Mutating a minibinder against a Fis family transcriptional regulator

The surface covered here is a largely helical patch on a Fis family transcriptional regulator from Paraburkholderia, where leucines and alanines lie among charged and polar side chains. An 80-residue minibinder rests against it using strands and a helix. All structures and outcomes described here are computed predictions, and none is a measurement.

Target sequence, possibly one domain of the protein: MPFQCITMLKLKGCIKNINRSMPQNRKKSLSGNQPRRKPLGKAELLPYTAAHVREQLLCWHLSLAAFKAGKGNGDLLAKLVKALYLTWYLQDAGFGAVKREVYLEAEGILDAAAHSASRDVWIIENADCRPIIEILDLHEQQLLCAPVFAVHEAESRVVRFARSERRAPW

Starting binder: MKEEKYIFKVEGYTFIIISSDDGIVGLEVYNENDEKFMSIYADDEEVKEFKKIAVDALKLYKSSTTEEDFSSENIFYRKI

In silico complex, binder last:
């Protein structure tokens, strides 16, 4: 059955990777000289603060709760879809793990929500929340442990996936 | 038009449930620095539904929060 993985692109049209600063990259014609690689900022070598992680997780749990109450919208859906794929790329980078089946289940539920949104139906059933909550629990641990530069790199991979012809990052 | 705000301080966050006469209901959430980091707006006049959304999210985030935490704080009526 085809999943509509590209719905993330449609739903996050205004989401951009602000952490991918183009001015910090060297032109290839200058690669033999300087500066060829940018040093990481000191803050990027550390994880996000616990307070920041808590805020982000609460934002995602509020998004999910809104969908359970039939009060979802496209911006909230885009937040959850981004969290799913960001969690996957952080796992791929070595930060925690859940079974692939959990990702497939969560993606299927979010694809179904995106599909029903075309009919102005913004509901995720309570029984469907479990795999999404499992992803968010892992993501919390990832954000508490992964240095910010690793999160920024994973975000860039999400953007690249979203622009590709691939239907899923796996 | 007249706008009412129900303000609750829960788990170090400030939850503001906004209800207006034109039927718009919303939830805004602020951190300890009074910075808004979340908002949800709807056309329904169901203040209690946004209380449930807030409680549900906090419970999922391993909090012992209940709806009583959203009724034990001062409720401010703000004139437009």
């Amino acid at each position: 059955m085809p999943f509509q993985c590209i719905t993330m692109l449609k739903l996050k049209g205004c989401i951009k990777n602000i952490n991918r600063s183009m001015p910090q990259n060297r032109k290839k014609s200058l690669s033999g000289n300087q500066p060829r690689r940018k040093p990481l900022g000191k803050a990027e070598l550390l994880p996000y603060t616990a307070a920041h992680v808590r805020e982000q997780l609460l934002c995602w749990h509020l998004s999910l709760a809104a969908f359970k109450a039939g009060k979802g919208n496209g911006d909230l859906l885009a937040k959850l879809v981004k969290a799913l794929y960001l969690t996957w790329y952080l796992q791929d980078a070595g930060f925690g793990a859940v079974k692939r089946e959990v990702y497939l289940e969560a993606e299927g539920i979010l694809d179904a929500a995106a599909h029903s949104a075309s009919r102005d139906v913004w509901i995720i059933e309570n029984a469907d929340c479990r795999p999404i909550i499992e992803i968010l629990d892992l993501h919390e641990q990832q954000l508490l442990c992964a240095p910010v530069f690793a999160v920024h790199e994973a975000e860039s991979r999400v953007v690249r996936f979203a622009r590709s012809e691939r239907r899923a990052p796996w | 038009m007249k706008e009412e705000k129900y303000i609750f301080k829960v788990e170090g966050y400030t939850f503001i449930i906004i209800s207006s006469d034109d039927g718009i209901v919303g939830l805004e959430v602020y951190n300890e620095n009074d910075e808004k980091f979340m908002s949800i707006y709807a056309d329904d006049e169901e203040v209690k539904e946004f209380k449930k959304i807030a409680v549900d999210a906090l419970k999922l985030y391993k909090s012992s929060t209940t709806e009583e935490d959203f009724s034990s704080e001062n409720i401010f009526y703000r004139k437009i």

At the start, the binder's fourth strand lays Phe37, Met38 and Ile40 against target Glu55, Leu58, Cys59, Leu62 and Leu76. The binder's helix, from Ile53 to Tyr61, follows the target helix from Ala69 back to Arg54. Each trial applies mutations to the incumbent, the best binder so far, and is judged against it.

1. F37R/D44N/I53Y is predicted to weaken binding greatly, and no reliable complex emerges. In the incumbent, Phe37 covers target Glu55 and Leu58, Ile53 sits on target Ala65, Ala66, Ala69 and Lys71, and loop residue Asp44 has no stable partner. A charge beside the leucine or a large ring against the alanines could each be responsible.

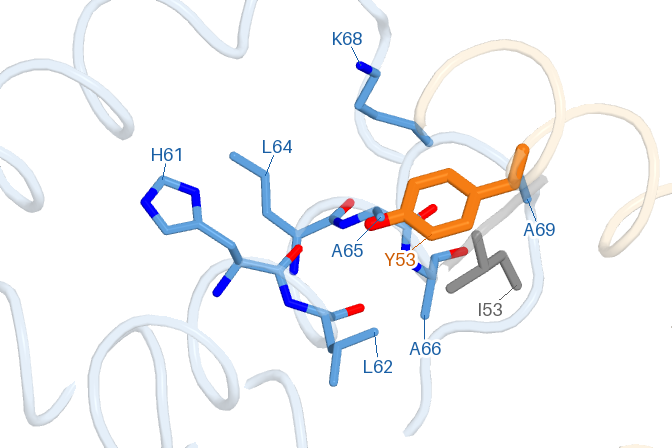
I53Y is overlaid on the incumbent's pose near target Ala65, Ala66 and Ala69, with the old side chain gray, the new one orange and target residues blue. These views use one predicted model apiece and draw its polar contacts as dashes; a bond that most other predictions lack is treated as absent in the text.

2. E49R/D56N is strongly disfavored by the calculation, leaving no trustworthy pose. Both sites are on the binder's helix, where Glu49 has no lasting contact and Asp56 only grazes target Ala65 and Lys68. Such slight contacts do not explain the result, although removing acids and adding an arginine near target Lys68 and Lys71 may be electrostatically costly.

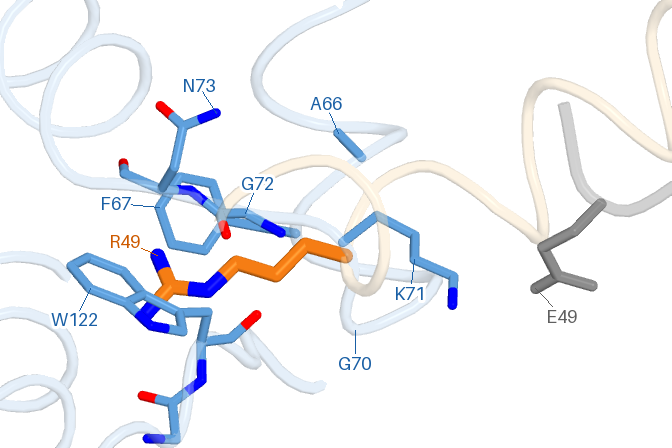
E49R is overlaid on the incumbent's pose near target Gly70, Lys71 and Asn73.

3. E11S/A42N/D44E gives what is expected to be a weaker binder. On the fourth strand, Ala42 only brushes target Lys71, whereas Asn42 hydrogen-bonds to its backbone. Binder loop positions 11 and 44 lack steady contacts before and after. The contacts leave the loss unexplained, but show that a new hydrogen bond need not bring a predicted gain.

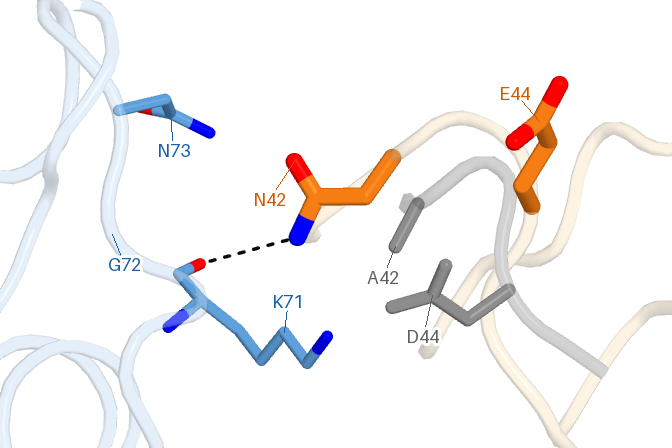
A42N and D44E are shown with target Lys71, Gly72 and Asn73.

4. Y13A/D56Y/L60H is disfavored by the calculation. Shortening Tyr13, on the second strand, gives up packing on target Arg54 and most contact with target Leu58. On the helix, His60 keeps the contact of Leu60 with target Ile133 but loses target His61. Tyr56 now lies against target Ala65 and Lys68, and binder Phe15 reaches target Leu58 and Leu62, apparently without making up the difference.

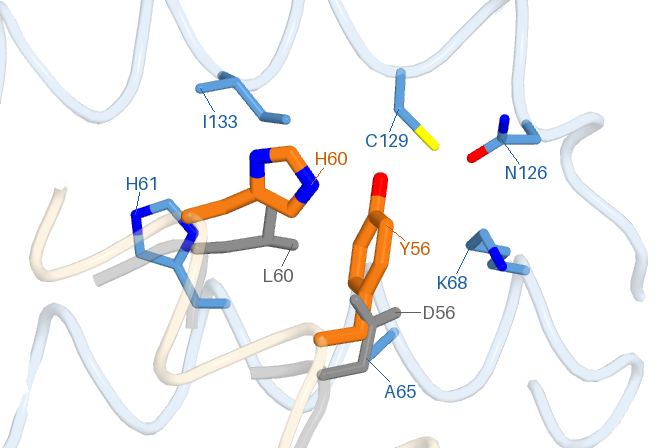
D56Y and L60H are shown with target His61, Ala65, Lys68 and Ile133.

5. E11D/Y61A leaves predicted binding about the same. Tyr61 packs against target Arg54, Leu57, His61 and Glu140 and hydrogen-bonds to the last, while Ala61 retains only the histidine. Asp11 skims target Arg54, and binder Ala42 settles against target Lys71. Unless these small gains mask a loss, the tyrosine contributes less than its contacts suggest.

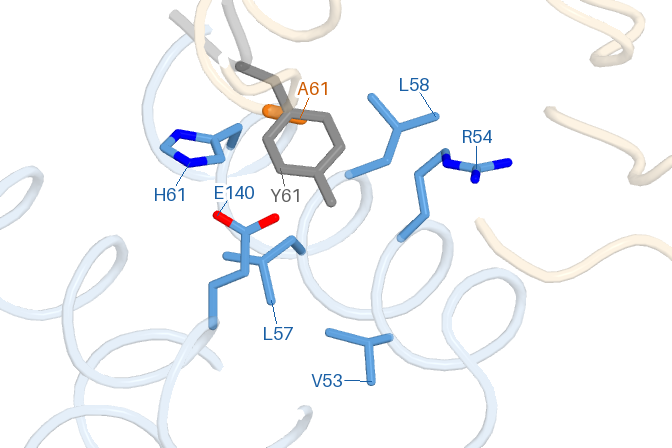
Y61A is shown with target Arg54, Leu57, His61 and Glu140.

6. L60A/Y61L is predicted to strengthen binding, and this variant becomes the incumbent. Ala60 stays on target His61 but lets go of target Ile133. Leu61 gives up target Glu140, keeps Arg54, Leu57 and His61, and adds packing on target Leu58 and a backbone hydrogen bond to Arg54. An aliphatic side chain plausibly fits the target's leucines better than tyrosine does, though the two mutations cannot be credited separately.

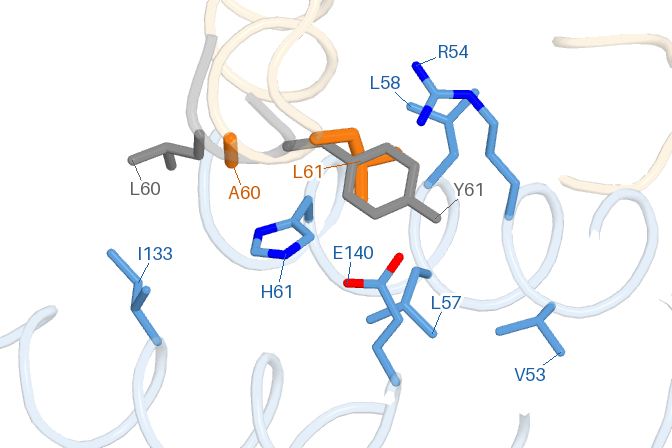
Y61L and L60A are shown with target Arg54, Leu57, Leu58, His61 and Ile133.

7. N31V/I53M/L61I is predicted to weaken binding. In a binder loop, Val31 can only pack against target Glu55, to which Asn31 hydrogen-bonds. Met53 keeps the target alanines but misses Lys71, and Ile61 reproduces the contacts of Leu61. Binder Asp56 also loses its contact with target Ala65 and a salt bridge to target Lys68 present in the incumbent. The cost may be spread across these changes.

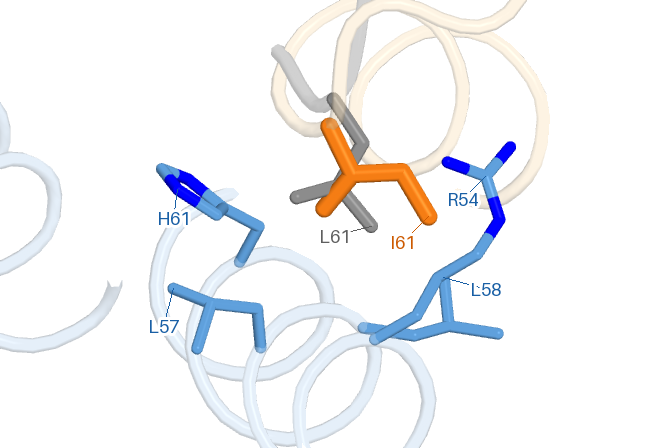
L61I is shown with target Arg54, Leu57, Leu58 and His61.

8. Y13S/F15L/A60F is expected to be a far weaker binder, and the model cannot place it with confidence. In the incumbent, Tyr13 rests on target Leu58, Phe15 lightly touches it, and Ala60 meets target His61. Removing both rings from the second strand may uncover the leucine or loosen the binder's own core, while Phe60 may crowd the histidine.

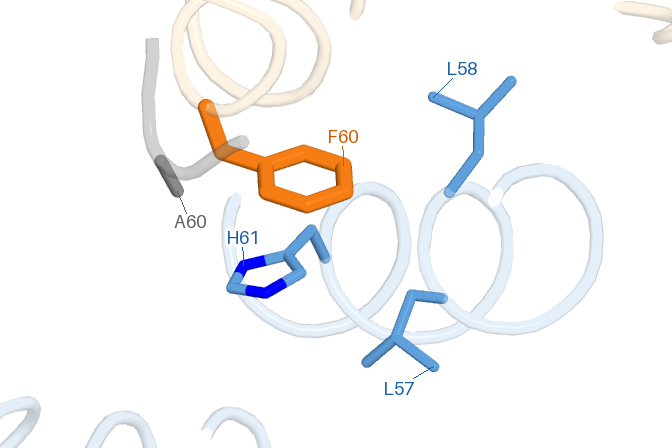
A60F is shown with target Leu57, Leu58 and His61.

9. F37Y/M38D is disfavored by the calculation. Tyr37 keeps target Glu55 and Cys59 but loses Leu58. Asp38 still lies on target Cys59 and Leu62, and turns the methionine's packing on target Lys79 into a salt bridge. Elsewhere, the binder loses the Asp56 contact with target Ala65, the Asn31 hydrogen bond to target Glu55 and a salt bridge from Glu11 to target Arg54. Stripping water from a carboxylate on this nonpolar patch probably costs more than the new ion pair returns.

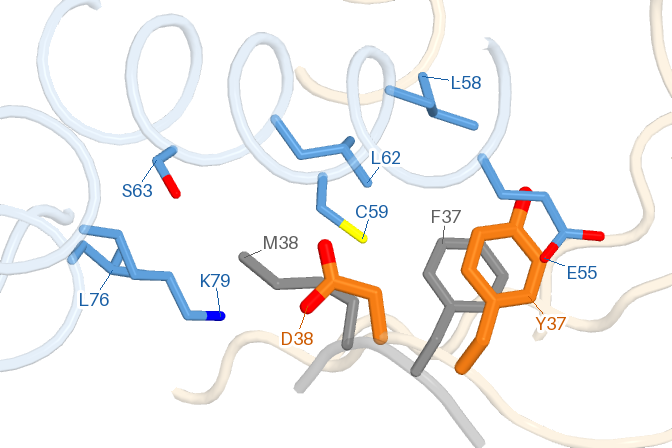
M38D and F37Y are shown with target Glu55, Leu58, Cys59, Leu62 and Lys79.

10. M38H/I53V/S63K yields a binder that is expected to be weaker. His38 holds target Cys59 and Leu62 but not Lys79, and the shorter Val53 no longer reaches target Ala69 or Lys71. In a loop, Lys63 trades a faint contact with target Arg54 for one with target Asp137. Binder Ile40 also leaves target Leu62, and binder Asp56 leaves target Ala65 and Lys68. Thinner packing is a likely cause.

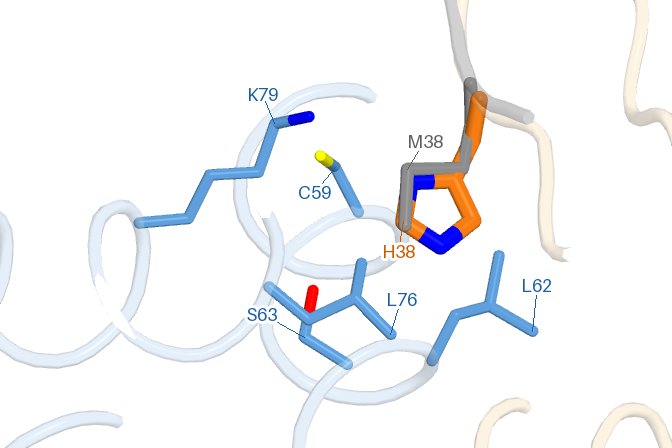
M38H is shown with target Cys59, Leu62 and Lys79.

11. F37V/A57L/A60L is predicted to weaken binding sharply, with no dependable pose. Valine removes the ring that covers target Glu55, Leu58 and Cys59. Ala57 faces target His61 and Leu62, where the helices may be too close to admit a leucine. Leu60 is a less obvious suspect, since the starting binder accommodates it.

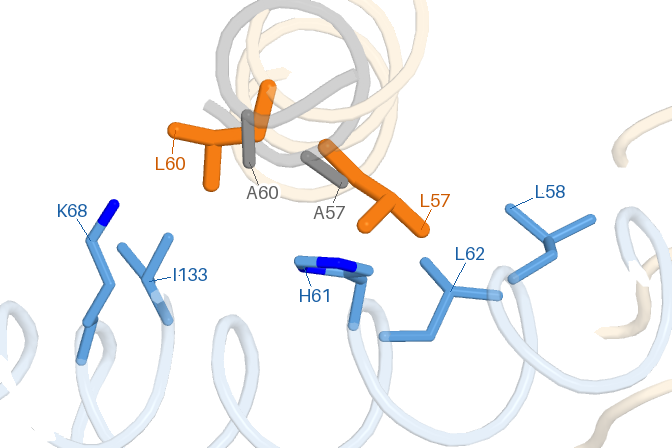
A57L and A60L are shown with target Leu58, His61, Leu62 and Ile133.

12. M38N/S72P is disfavored by the calculation. Asn38 stays on target Cys59 and Leu62 but loses Lys79, and binder loop position 72 has no steady contact either way. Binder Tyr13 gains a hydrogen bond to target Arg54 and binder Lys62 meets target Asp137, but the Asp56 contacts and the Leu61 backbone hydrogen bond disappear. Aspartate, histidine and asparagine at position 38 have all appeared in losing variants, suggesting a preference for a nonpolar side chain.

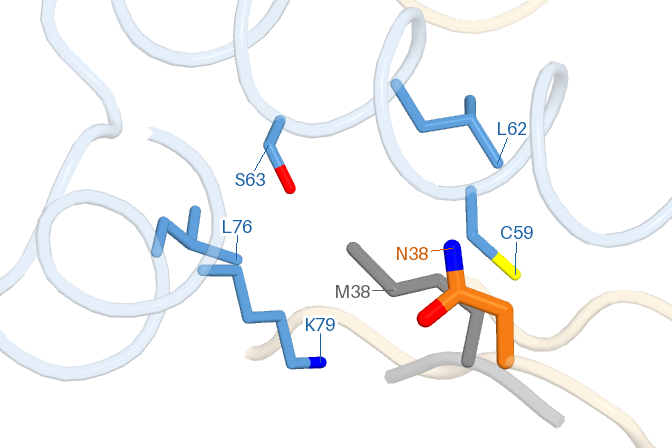
M38N is shown with target Cys59, Leu62 and Lys79.

13. N31H/E45D makes no appreciable difference to predicted binding. His31 only grazes target Glu55, so the hydrogen bond made by Asn31 seems dispensable. In another binder loop, Asp45 preserves both the packing and the salt bridge that Glu45 makes with target Lys71, as is reasonable for a shorter acid facing a flexible lysine.

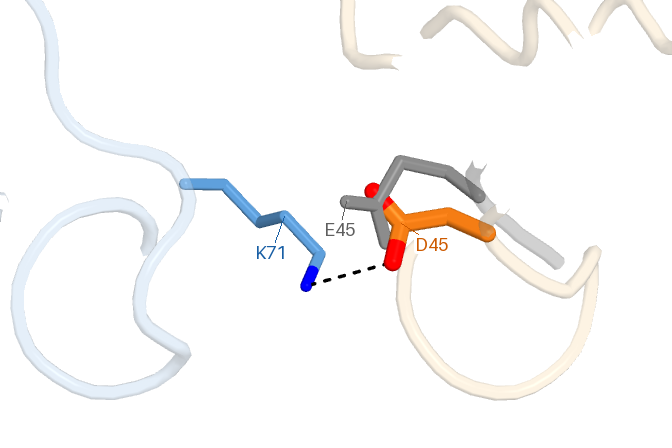
E45D is shown with target Lys71.

14. E11D/E45S/S72P is favored by the calculation, and all three mutations pass into the incumbent. Asp11 keeps the salt bridge to target Arg54, and Pro72 has no steady contact. Ser45 replaces packing and a salt bridge with a hydrogen bond to target Lys71. That lysine now also forms a backbone hydrogen bond with binder Asp44 and a salt bridge with binder Glu49, while binder Asp56 slips off target Ala65. The small serine may let its neighbors gather around the lysine, but no trial isolates its effect.

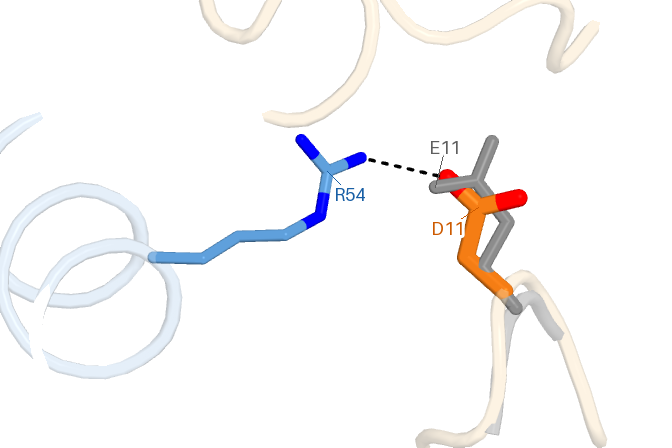
E11D is shown with target Arg54.

15. K9E/Y41S is expected to bind about as well as the incumbent. Position 9, on the first strand, has no stable contact with either charge. On the fourth strand, Ser41 merely brushes target Asn73, as Tyr41 does. Both sites appear peripheral enough to tolerate substantial changes in chemistry.

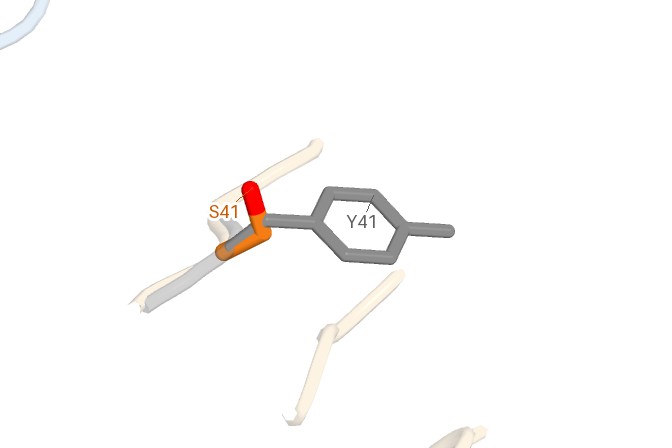
Y41S is shown, with no target residue near enough to be drawn.

16. E49S/L58F is predicted to weaken binding. Ser49 gives up the salt bridge to target Lys71. On the same binder helix, Phe58 presses on target Leu58, which the original leucine scarcely reaches. Binder Met38 gains target Ser63 and binder Ser45 packs on target Lys71, but Phe37, Met38 and Ile40 lose target Cys59, Lys79 and Leu62, respectively. The missing acid could be to blame, as could a ring that nudges the strand out of place.

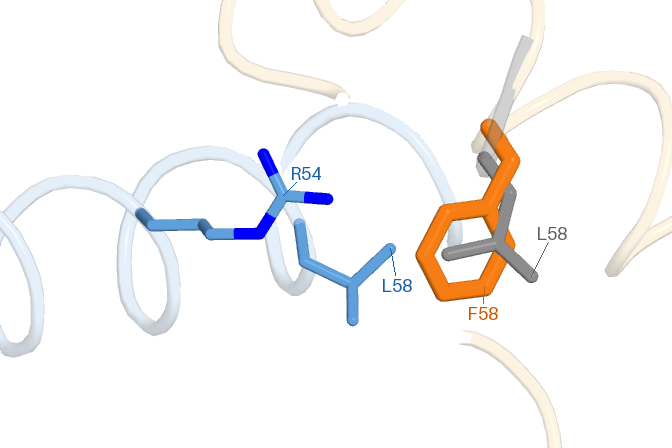
L58F is shown with target Arg54 and Leu58.

17. S45W/A54F/S63Q is heavily disfavored by the calculation. Trp45 spreads over target Ala66 and Lys71 and hydrogen-bonds to the lysine's backbone. On the helix, Phe54 packs against target Leu62, which Ala54 only skims, while position 63 remains without a steady partner. The binder shifts, pulling Ile40 off target Leu62 and Ala42 off target Lys71. The larger rings seem to win their contacts by displacing existing ones.

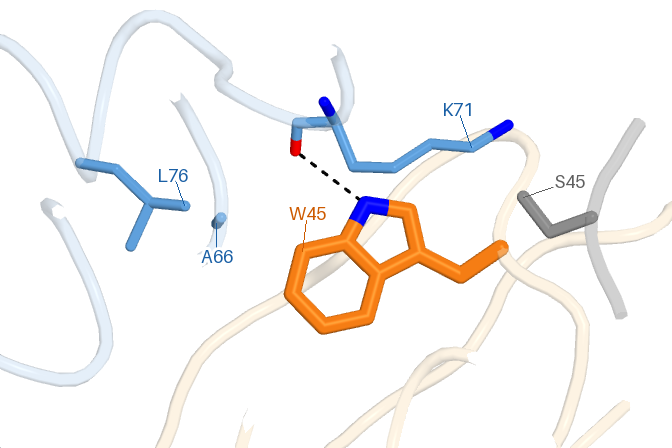
S45W is shown with target Ala66, Lys71 and Leu76.

18. I53M/L61M leaves predicted binding essentially unchanged, so the incumbent stays. Met53 covers the same target alanines and Lys71 as Ile53. Met61 keeps target Arg54, Leu57 and Leu58 and adds His61, while binder Leu27 reaches target Leu62. Flexible methionine appears to fill either site adequately, which makes I53M a less likely cause of the loss in trial 7.

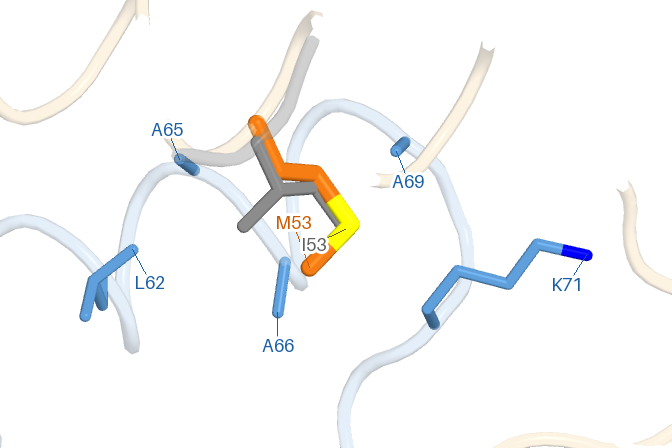
I53M is shown with target Ala65, Ala66, Ala69 and Lys71.

The best design overall comes from trial 14 and carries E11D/E45S/L60A/Y61L/S72P. It is expected to be a much stronger binder than the starting design, and its interface is modelled with confidence.

Final binder: MKEEKYIFKVDGYTFIIISSDDGIVGLEVYNENDEKFMSIYADDSEVKEFKKIAVDALKALKSSTTEEDFSPENIFYRKI

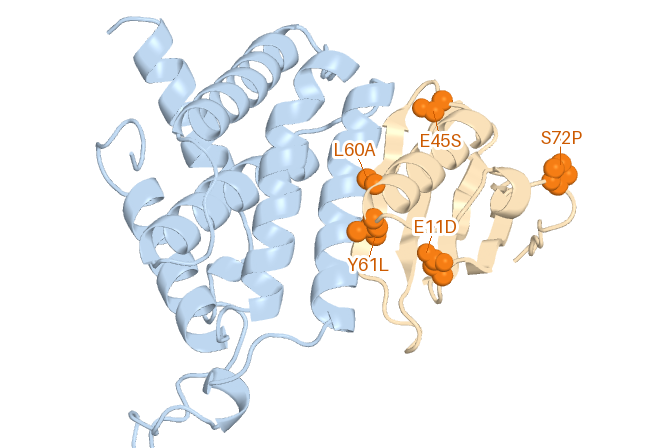
The final complex shows the target in pale blue and the binder in pale orange, with side chains that differ from the start as orange spheres.

Against this target, the predictions favor a close-fitting nonpolar center, although the combined mutations make each position's preference an inference. Binder Tyr13 and Phe37 supply rings over target Leu58, while Met38 and Ile40 together cover target Cys59, Leu62 and Leu76. On the binder's helix, the favored pattern is isoleucine or methionine at 53 against the target alanines, small side chains at 54, 57 and 60, and leucine or methionine at 61 against target Leu57 and Leu58.

At the edges, the predictions favor polar partners for the target's basic residues: an acid at binder position 11 for Arg54, and Ser45, Glu49 and the Asp44 backbone around Lys71. They argue against polar side chains at binder position 38, removing the rings at 13 and 37 or the acid at 49, and adding bulk at 45, 54, 57 or 58. An extra contact is seldom favored when it comes at the expense of the central packing.